Designing a minibinder against a Bacteroidota nucleotide-binding protein

Target, a nucleotide-binding protein from Bacteroidota (possibly a single domain of it): MMERWVVVDTNLIFSSLIASSSSIRDTLLDESFQFHAPNFIIAELFKHKERLLRFSKLSEPELLELFNGITERIQFTPLDFISQKSRDIAFALCMDVDAKDTPFVALAIELDAPLWTGDKKLVLGLRKKGFDRFFEI

Starting binder: DEDEDEDEEDEDEEEDEEAEEVFDELLELLEKAAFYGDRDYFREFEALLEFFESRYPNSSLATLVKLMARLWKVLKNRLGIR

Every structure here is a prediction, and every binding outcome is computed from those models, not measured.

1. Binder L64, on helix 3, rests against the target's K49, L52 and L53. What does L64Y do? The substitution is computed to be unfavorable, and the starting design remains the current lead. The model cannot place the variant reliably, perhaps because a large, hydroxyl-tipped ring fits this leucine-lined spot poorly.

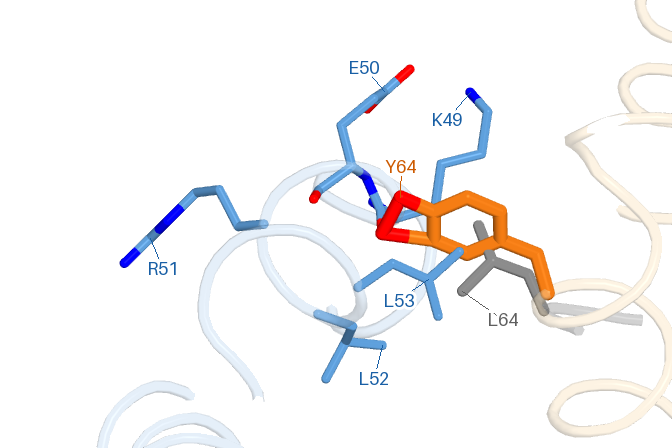
L64Y near target K49, L52 and L53, with the old side chain gray, the new one orange and target residues blue. Only one of the repeated predictions is pictured each time, with dashes for its possible hydrogen bonds; only those that persist from model to model count as bonds in the text.

2. On binder helix 1, F23 touches target F46 and K49, L27 touches I42 and F46, and F35 grazes N39 and P78 to D80. How does F23L/L27A/F35Y fare? Predicted affinity is lower, and no dependable binding arrangement emerges. Shrinking two side chains around target F46 may remove needed hydrophobic cover, though the three effects cannot be separated.

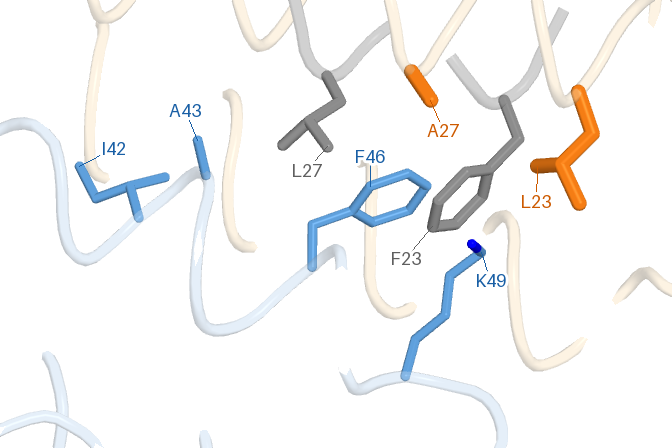
F23L and L27A beside target I42, F46 and K49.

3. What if binder F23, lying against target F46 and K49, gains a hydroxyl through F23Y? Predicted affinity is higher, and this variant becomes the current lead. Y23 stays against K49 and hydrogen-bonds to the backbone of F46. The likely benefit is a polar anchor added without giving up the ring.

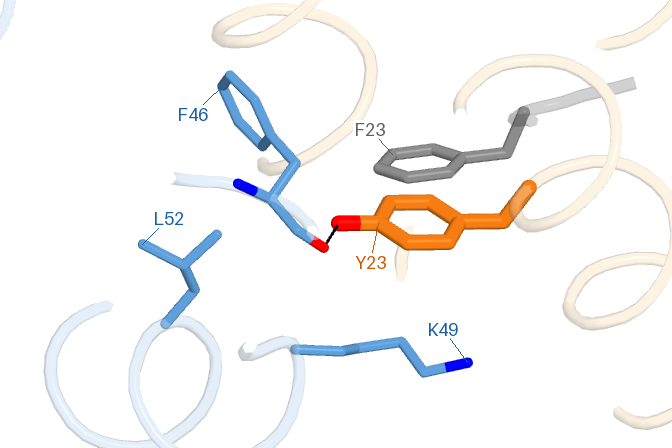
F23Y with target F46, K49 and L52.

4. In the current lead, L27 contacts target A43, F46 and K47, L30 contacts I42, and R70 brushes F67 and N68. What follows from L27V/L30M/R70F? The set is computed to be strongly unfavorable, with no trustworthy placement on the target. Valine is shorter than leucine and less suited to helices, but either of the other substitutions could also be responsible.

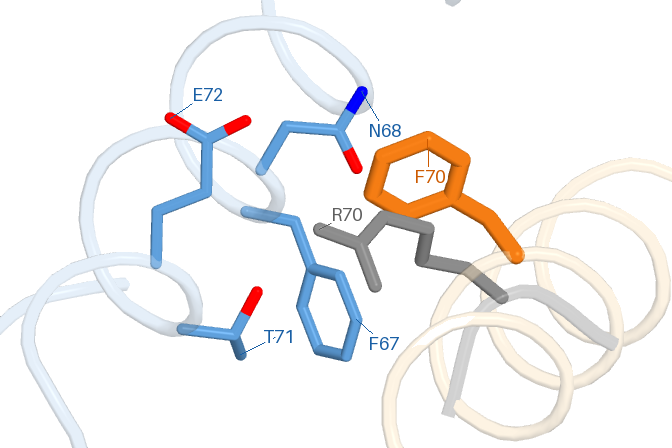
R70F, overlaid on the earlier pose, near target F67, N68 and T71.

5. Binder L27 and M68 both touch target F46, with L27 also reaching A43 and K47, while R78 skims Q75 and F76. How does L27I/M68Q/R78Q compare? Predicted affinity is much lower, and the complex becomes uncertain. A branched isoleucine and a polar glutamine may together spoil the nonpolar seat for F46, although no substitution is isolated here.

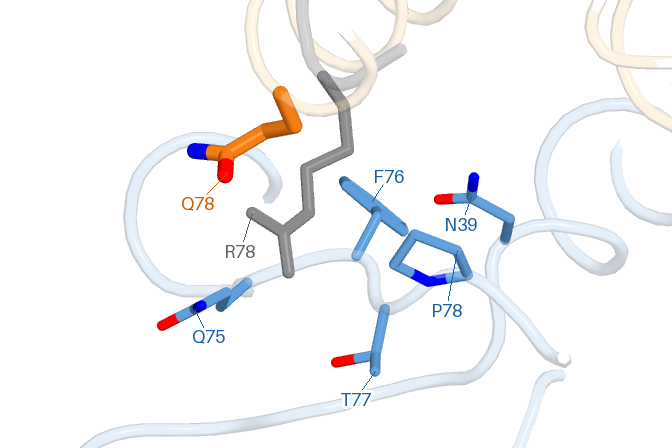
R78Q, overlaid on the earlier pose, near target Q75, F76 and P78.

6. What happens when L27E puts a charge where the binder's leucine meets target A43, F46 and K47? The change is computed to be unfavorable. E27 forms a salt bridge with target K49, but the binder shifts. Binder E20 loses its own bridge to K49, and Y23 trades its bond to the F46 backbone for one to K49. The new ion pair apparently cannot repay the lost leucine packing.

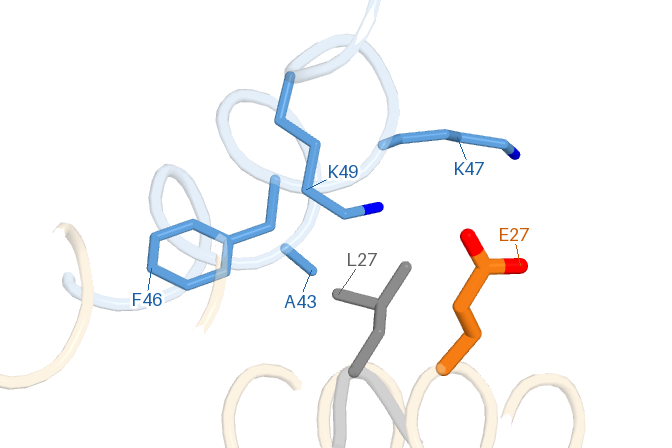
L27E among target A43, F46, K47 and K49.

7. Binder E20 and D24 form salt bridges with target K49, while Y23 leans on that lysine and bonds to the F46 backbone. What is the effect of E20D/Y23R/D24S? Predicted affinity falls sharply, and the model finds no convincing way to dock the binder. Shortening one acid, removing another and adding a positive charge probably make this patch inhospitable to K49.

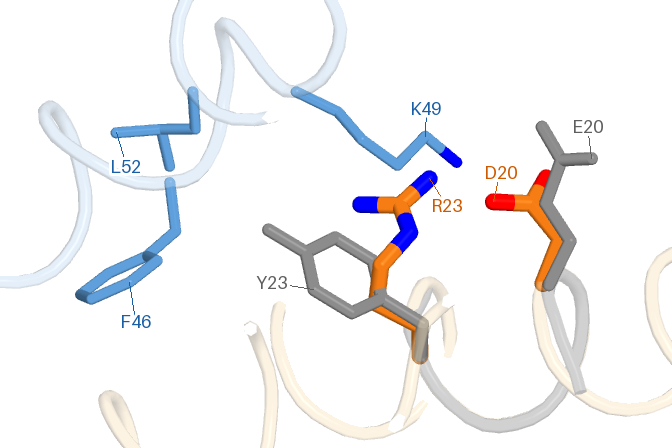
Y23R and E20D, overlaid on the earlier pose, near target F46 and K49.

8. On binder helix 3, T63 hydrogen-bonds to target E60, L67 nestles among F46, L63, L64 and F67, and V74 has no consistent partner. Where does T63V/L67Y/V74A lead? It gives lower predicted affinity. V63 now meets target S56, Y67 lies against S56 and E60, and A74 grazes N68. Binder R70 gains a salt bridge to E60, but L71 loses I42, T71 and F76. Tyrosine seems ill suited to the hydrophobic pocket, and valine cannot keep threonine's hydrogen bond.

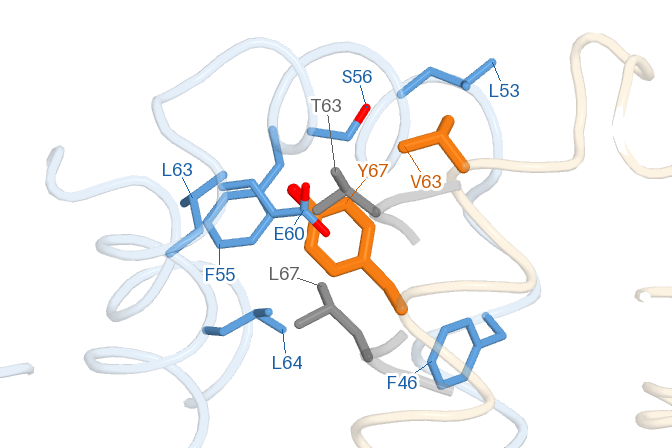
L67Y and T63V near target F46, S56, E60 and L63.

9. Binder L27 touches target A43, F46 and K47, and L67 touches F46, L63, L64 and F67. What does L27F/L67Q bring? The pair is computed to be highly unfavorable, leaving the binder's position unresolved. Burying a polar amide is probably costly, and a ring at position 27 may add crowding.

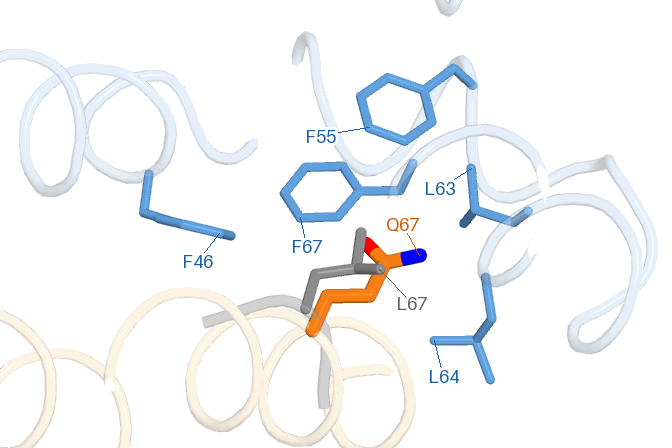
L67Q, overlaid on the earlier pose, near target F46, L63, L64 and F67.

10. Binder L71 sits among target I42, F67, T71 and F76. How does L71F perform? Predicted affinity is lower. F71 keeps I42, F67 and F76 but not T71, and binder L30 loses touch with I42. The larger ring may prop the surfaces apart.

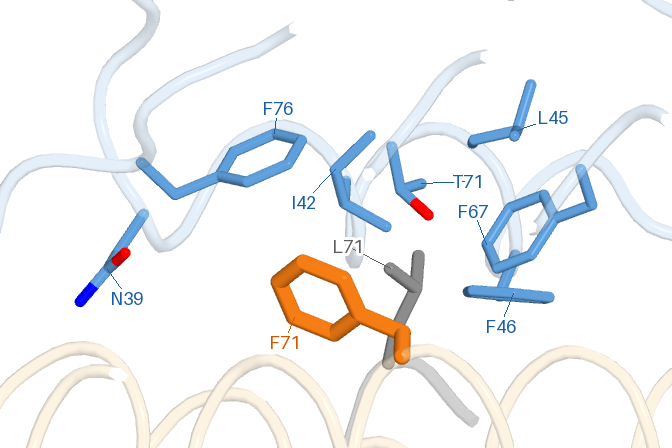
L71F amid target I42, F67, T71 and F76.

11. Binder L30 and L75 both contact target I42, and E31 contacts A43. What comes of L30M/E31N/L75K? The combination is computed to be unfavorable. M30 reaches I42, A43 and F46, but N31 only skims A43 and K75 finds no lasting partner. Losing the nonpolar contact at position 75 may outweigh the methionine's wider reach.

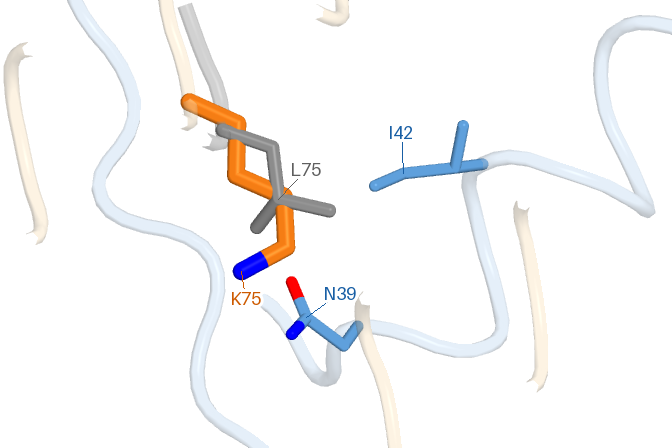
L75K near target N39 and I42, with the old binder overlaid on the new pose.

12. Binder E20 pairs with target K49, V74 makes no persistent contact, and L75 touches I42. What is the result of E20W/V74Y/L75M? Predicted affinity drops. W20 lies against K49 and L53, Y74 touches F76 and bonds to its backbone, and M75 retains I42. However, the E20 salt bridge is gone, binder L61 leaves K49 and L71 leaves F76, so the bulkier residues may displace better contacts than they create.

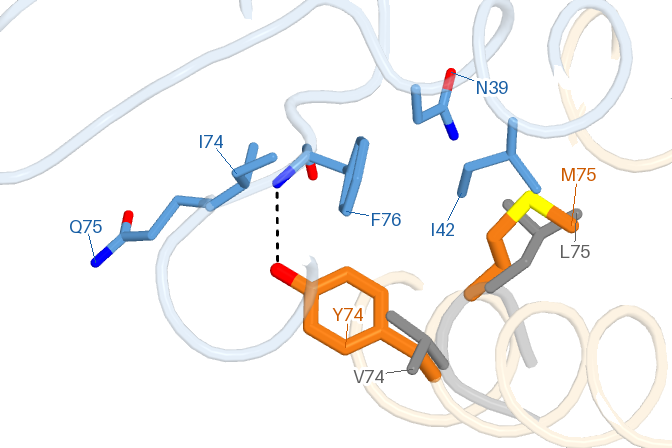
V74Y and L75M near target I42, Q75 and F76.

13. What does L27A do alone, trimming the binder side chain that meets target A43, F46 and K47? Predicted affinity is far lower, and the model no longer settles on a complex. This isolates position 27 as important, presumably because a methyl group cannot cover the surface that leucine does.

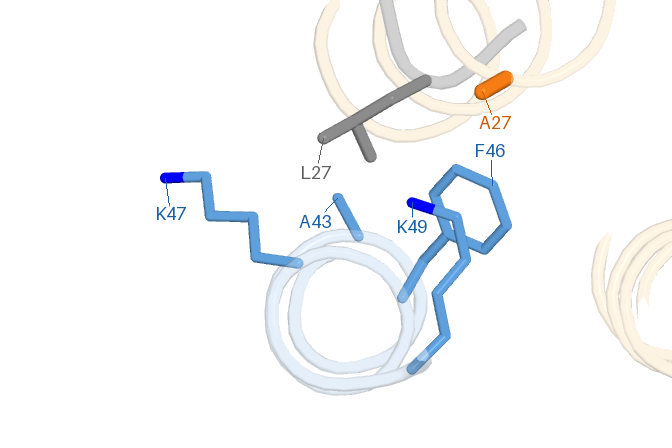
L27A facing target A43, F46 and K47.

14. Binder F35 has no regular target contact, whereas L67 meets F46, L63, L64 and F67. How does F35M/L67V turn out? It is computed to be unfavorable. M35 grazes target L79, and V67 keeps the leucine's partners. Elsewhere, binder T63 loses its bond to E60, L71 loses I42, and E31 approaches the like-charged target E44. The shorter valine may make the binder settle differently.

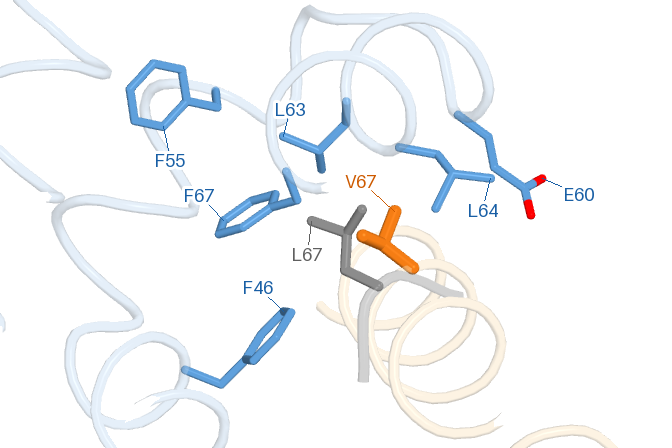
L67V with target F46, L63, L64 and F67.

15. With binder L71 against target I42, F67, T71 and F76, and R78 only brushing Q75 and F76, what does L71M/R78V do? Predicted affinity is much lower, and no reliable docking appears. The earlier contacts do not explain so large a loss, or show which substitution causes it.

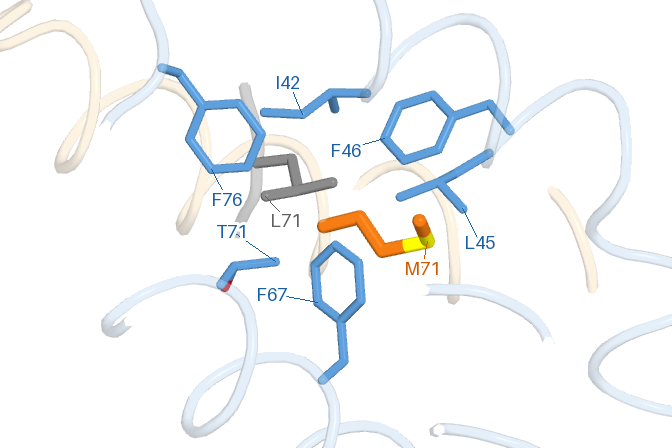
L71M near target I42, F67, T71 and F76.

16. Binder L61 touches target K49, and L64 touches K49, L52 and L53. What about L61I/L64F? The pair is computed to be unfavorable. Both new residues keep the old partners, yet binder K66 loses its packing against E60 and L67 loses L63. As with L64Y, a ring may be too bulky here, though isoleucine could contribute.

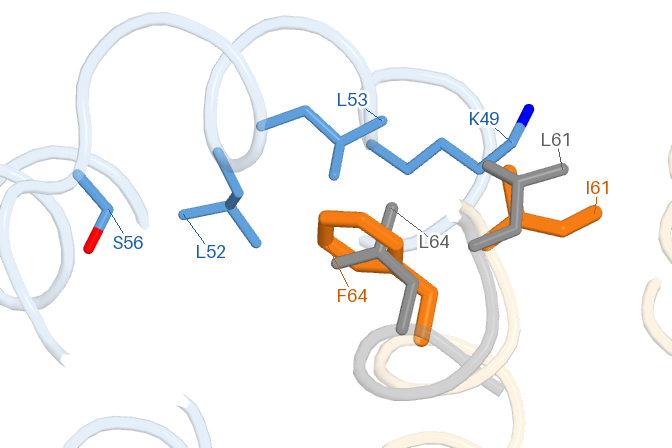
L64F and L61I beside target K49, L52 and L53.

17. Binder K66 forms a salt bridge with target E60. What does reversing its charge with K66E do? The reversal lowers predicted affinity. E66 touches target L64 but sits close to the negative E60, and binder L67 loses L63. Repulsion in place of attraction is the likely cause.

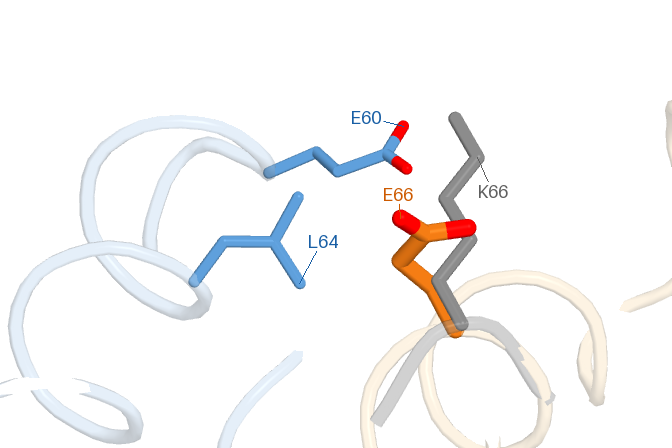
K66E next to target E60 and L64.

18. The binder's loop residue S60 skims target L53, L67 contacts F46, L63, L64 and F67, and R78 grazes Q75 and F76. How does S60R/L67M/R78Q fare? The set is computed to be favorable and becomes the current lead. R60 forms a salt bridge with target E50, and M67 keeps F46, L63 and F67. Q78 hydrogen-bonds to Q75 and to the backbone of I74 and F76. Its amide seems well matched to this strand, although the gain belongs to the whole set, and R78Q also appeared in round 5's unfavorable combination.

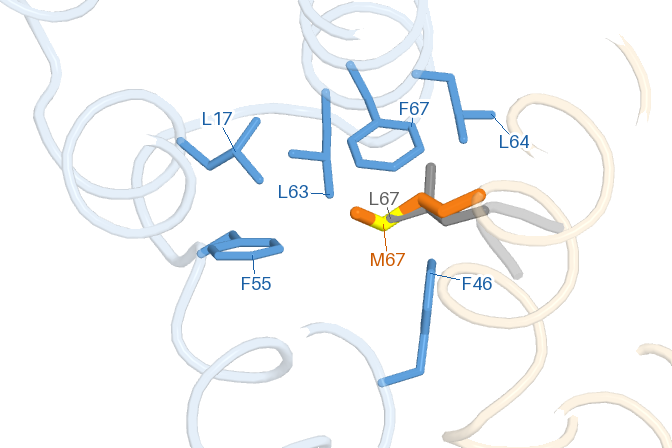
L67M among target F46, L63, L64 and F67.

19. In the current lead, A34 touches target N39 and bonds to it through the backbone, while L71 contacts I42, T71 and F76. What does A34L/L71A do? Predicted affinity rises, and both substitutions are kept. L34 rests against N39, and A71 meets I42 and F67. Binder D24 and E31 gain salt bridges to K49 and K47 respectively, and L30 reaches A43, although E31 leaves A43 and Q78 loses its bond to Q75. A smaller residue at 71 may let the helices seat better, consistent with L71F's lower predicted affinity, but L34's share is unknown.

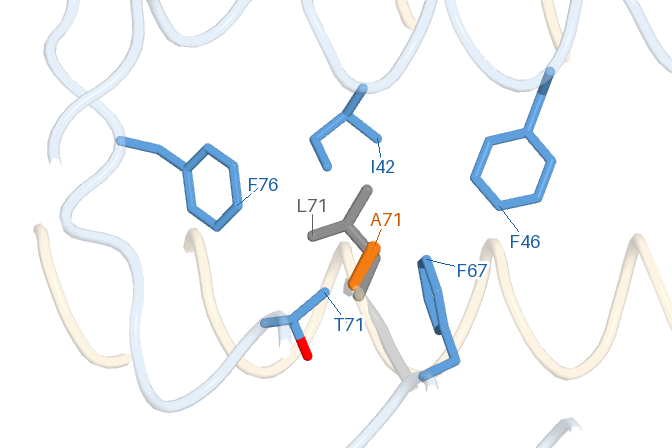
L71A near target I42, F67, T71 and F76.

The best design overall comes from round 19 and carries F23Y/A34L/S60R/L67M/L71A/R78Q. Its interface is modelled with confidence, and its predicted affinity is far higher than the starting design's.

Final binder: DEDEDEDEEDEDEEEDEEAEEVYDELLELLEKALFYGDRDYFREFEALLEFFESRYPNSRLATLVKMMARAWKVLKNQLGIR

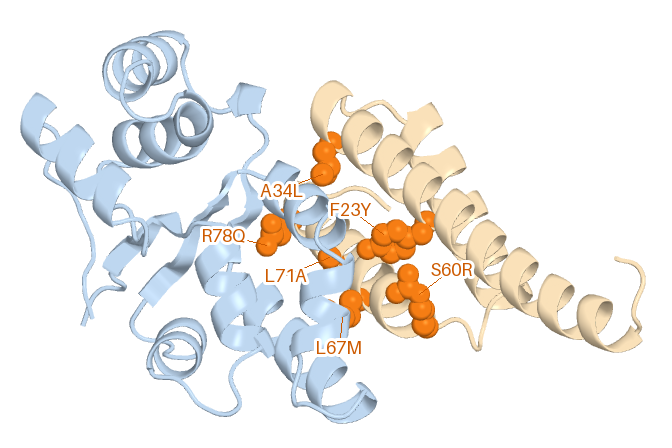
The final complex, with the target pale blue, the binder pale orange and side chains that differ from the start as orange spheres.

For this target, the predictions favor a hydrophobic center around its F46, supplied by binder Y23, L27, M67 and M68. Tyrosine at 23 adds a backbone hydrogen bond, and leucine at 27 is preferred to every replacement tried. Position 67 appears to suit leucine or methionine, and position 64 suits leucine against target L52 and L53. Near target I42, F67 and F76, the favored design has a small residue at 71 and nonpolar ones at 74 and 75. Leucine at 34, which arrived together with A71, meets target N39.

Around that center, the models favor complementary polar groups: binder acids at 20 and 24 for target K49 and at 31 for K47, arginine at 60 for E50, threonine at 63 and lysine at 66 for E60, and glutamine at 78 for the strand backbone of I74 and F76. They argue against shrinking or charging binder position 27, putting rings at 64 or 71, and placing an acid at 66. Polar residues at 67, 68 or 75 and a positive charge at 23 also look unpromising, though that evidence comes only from combined substitutions.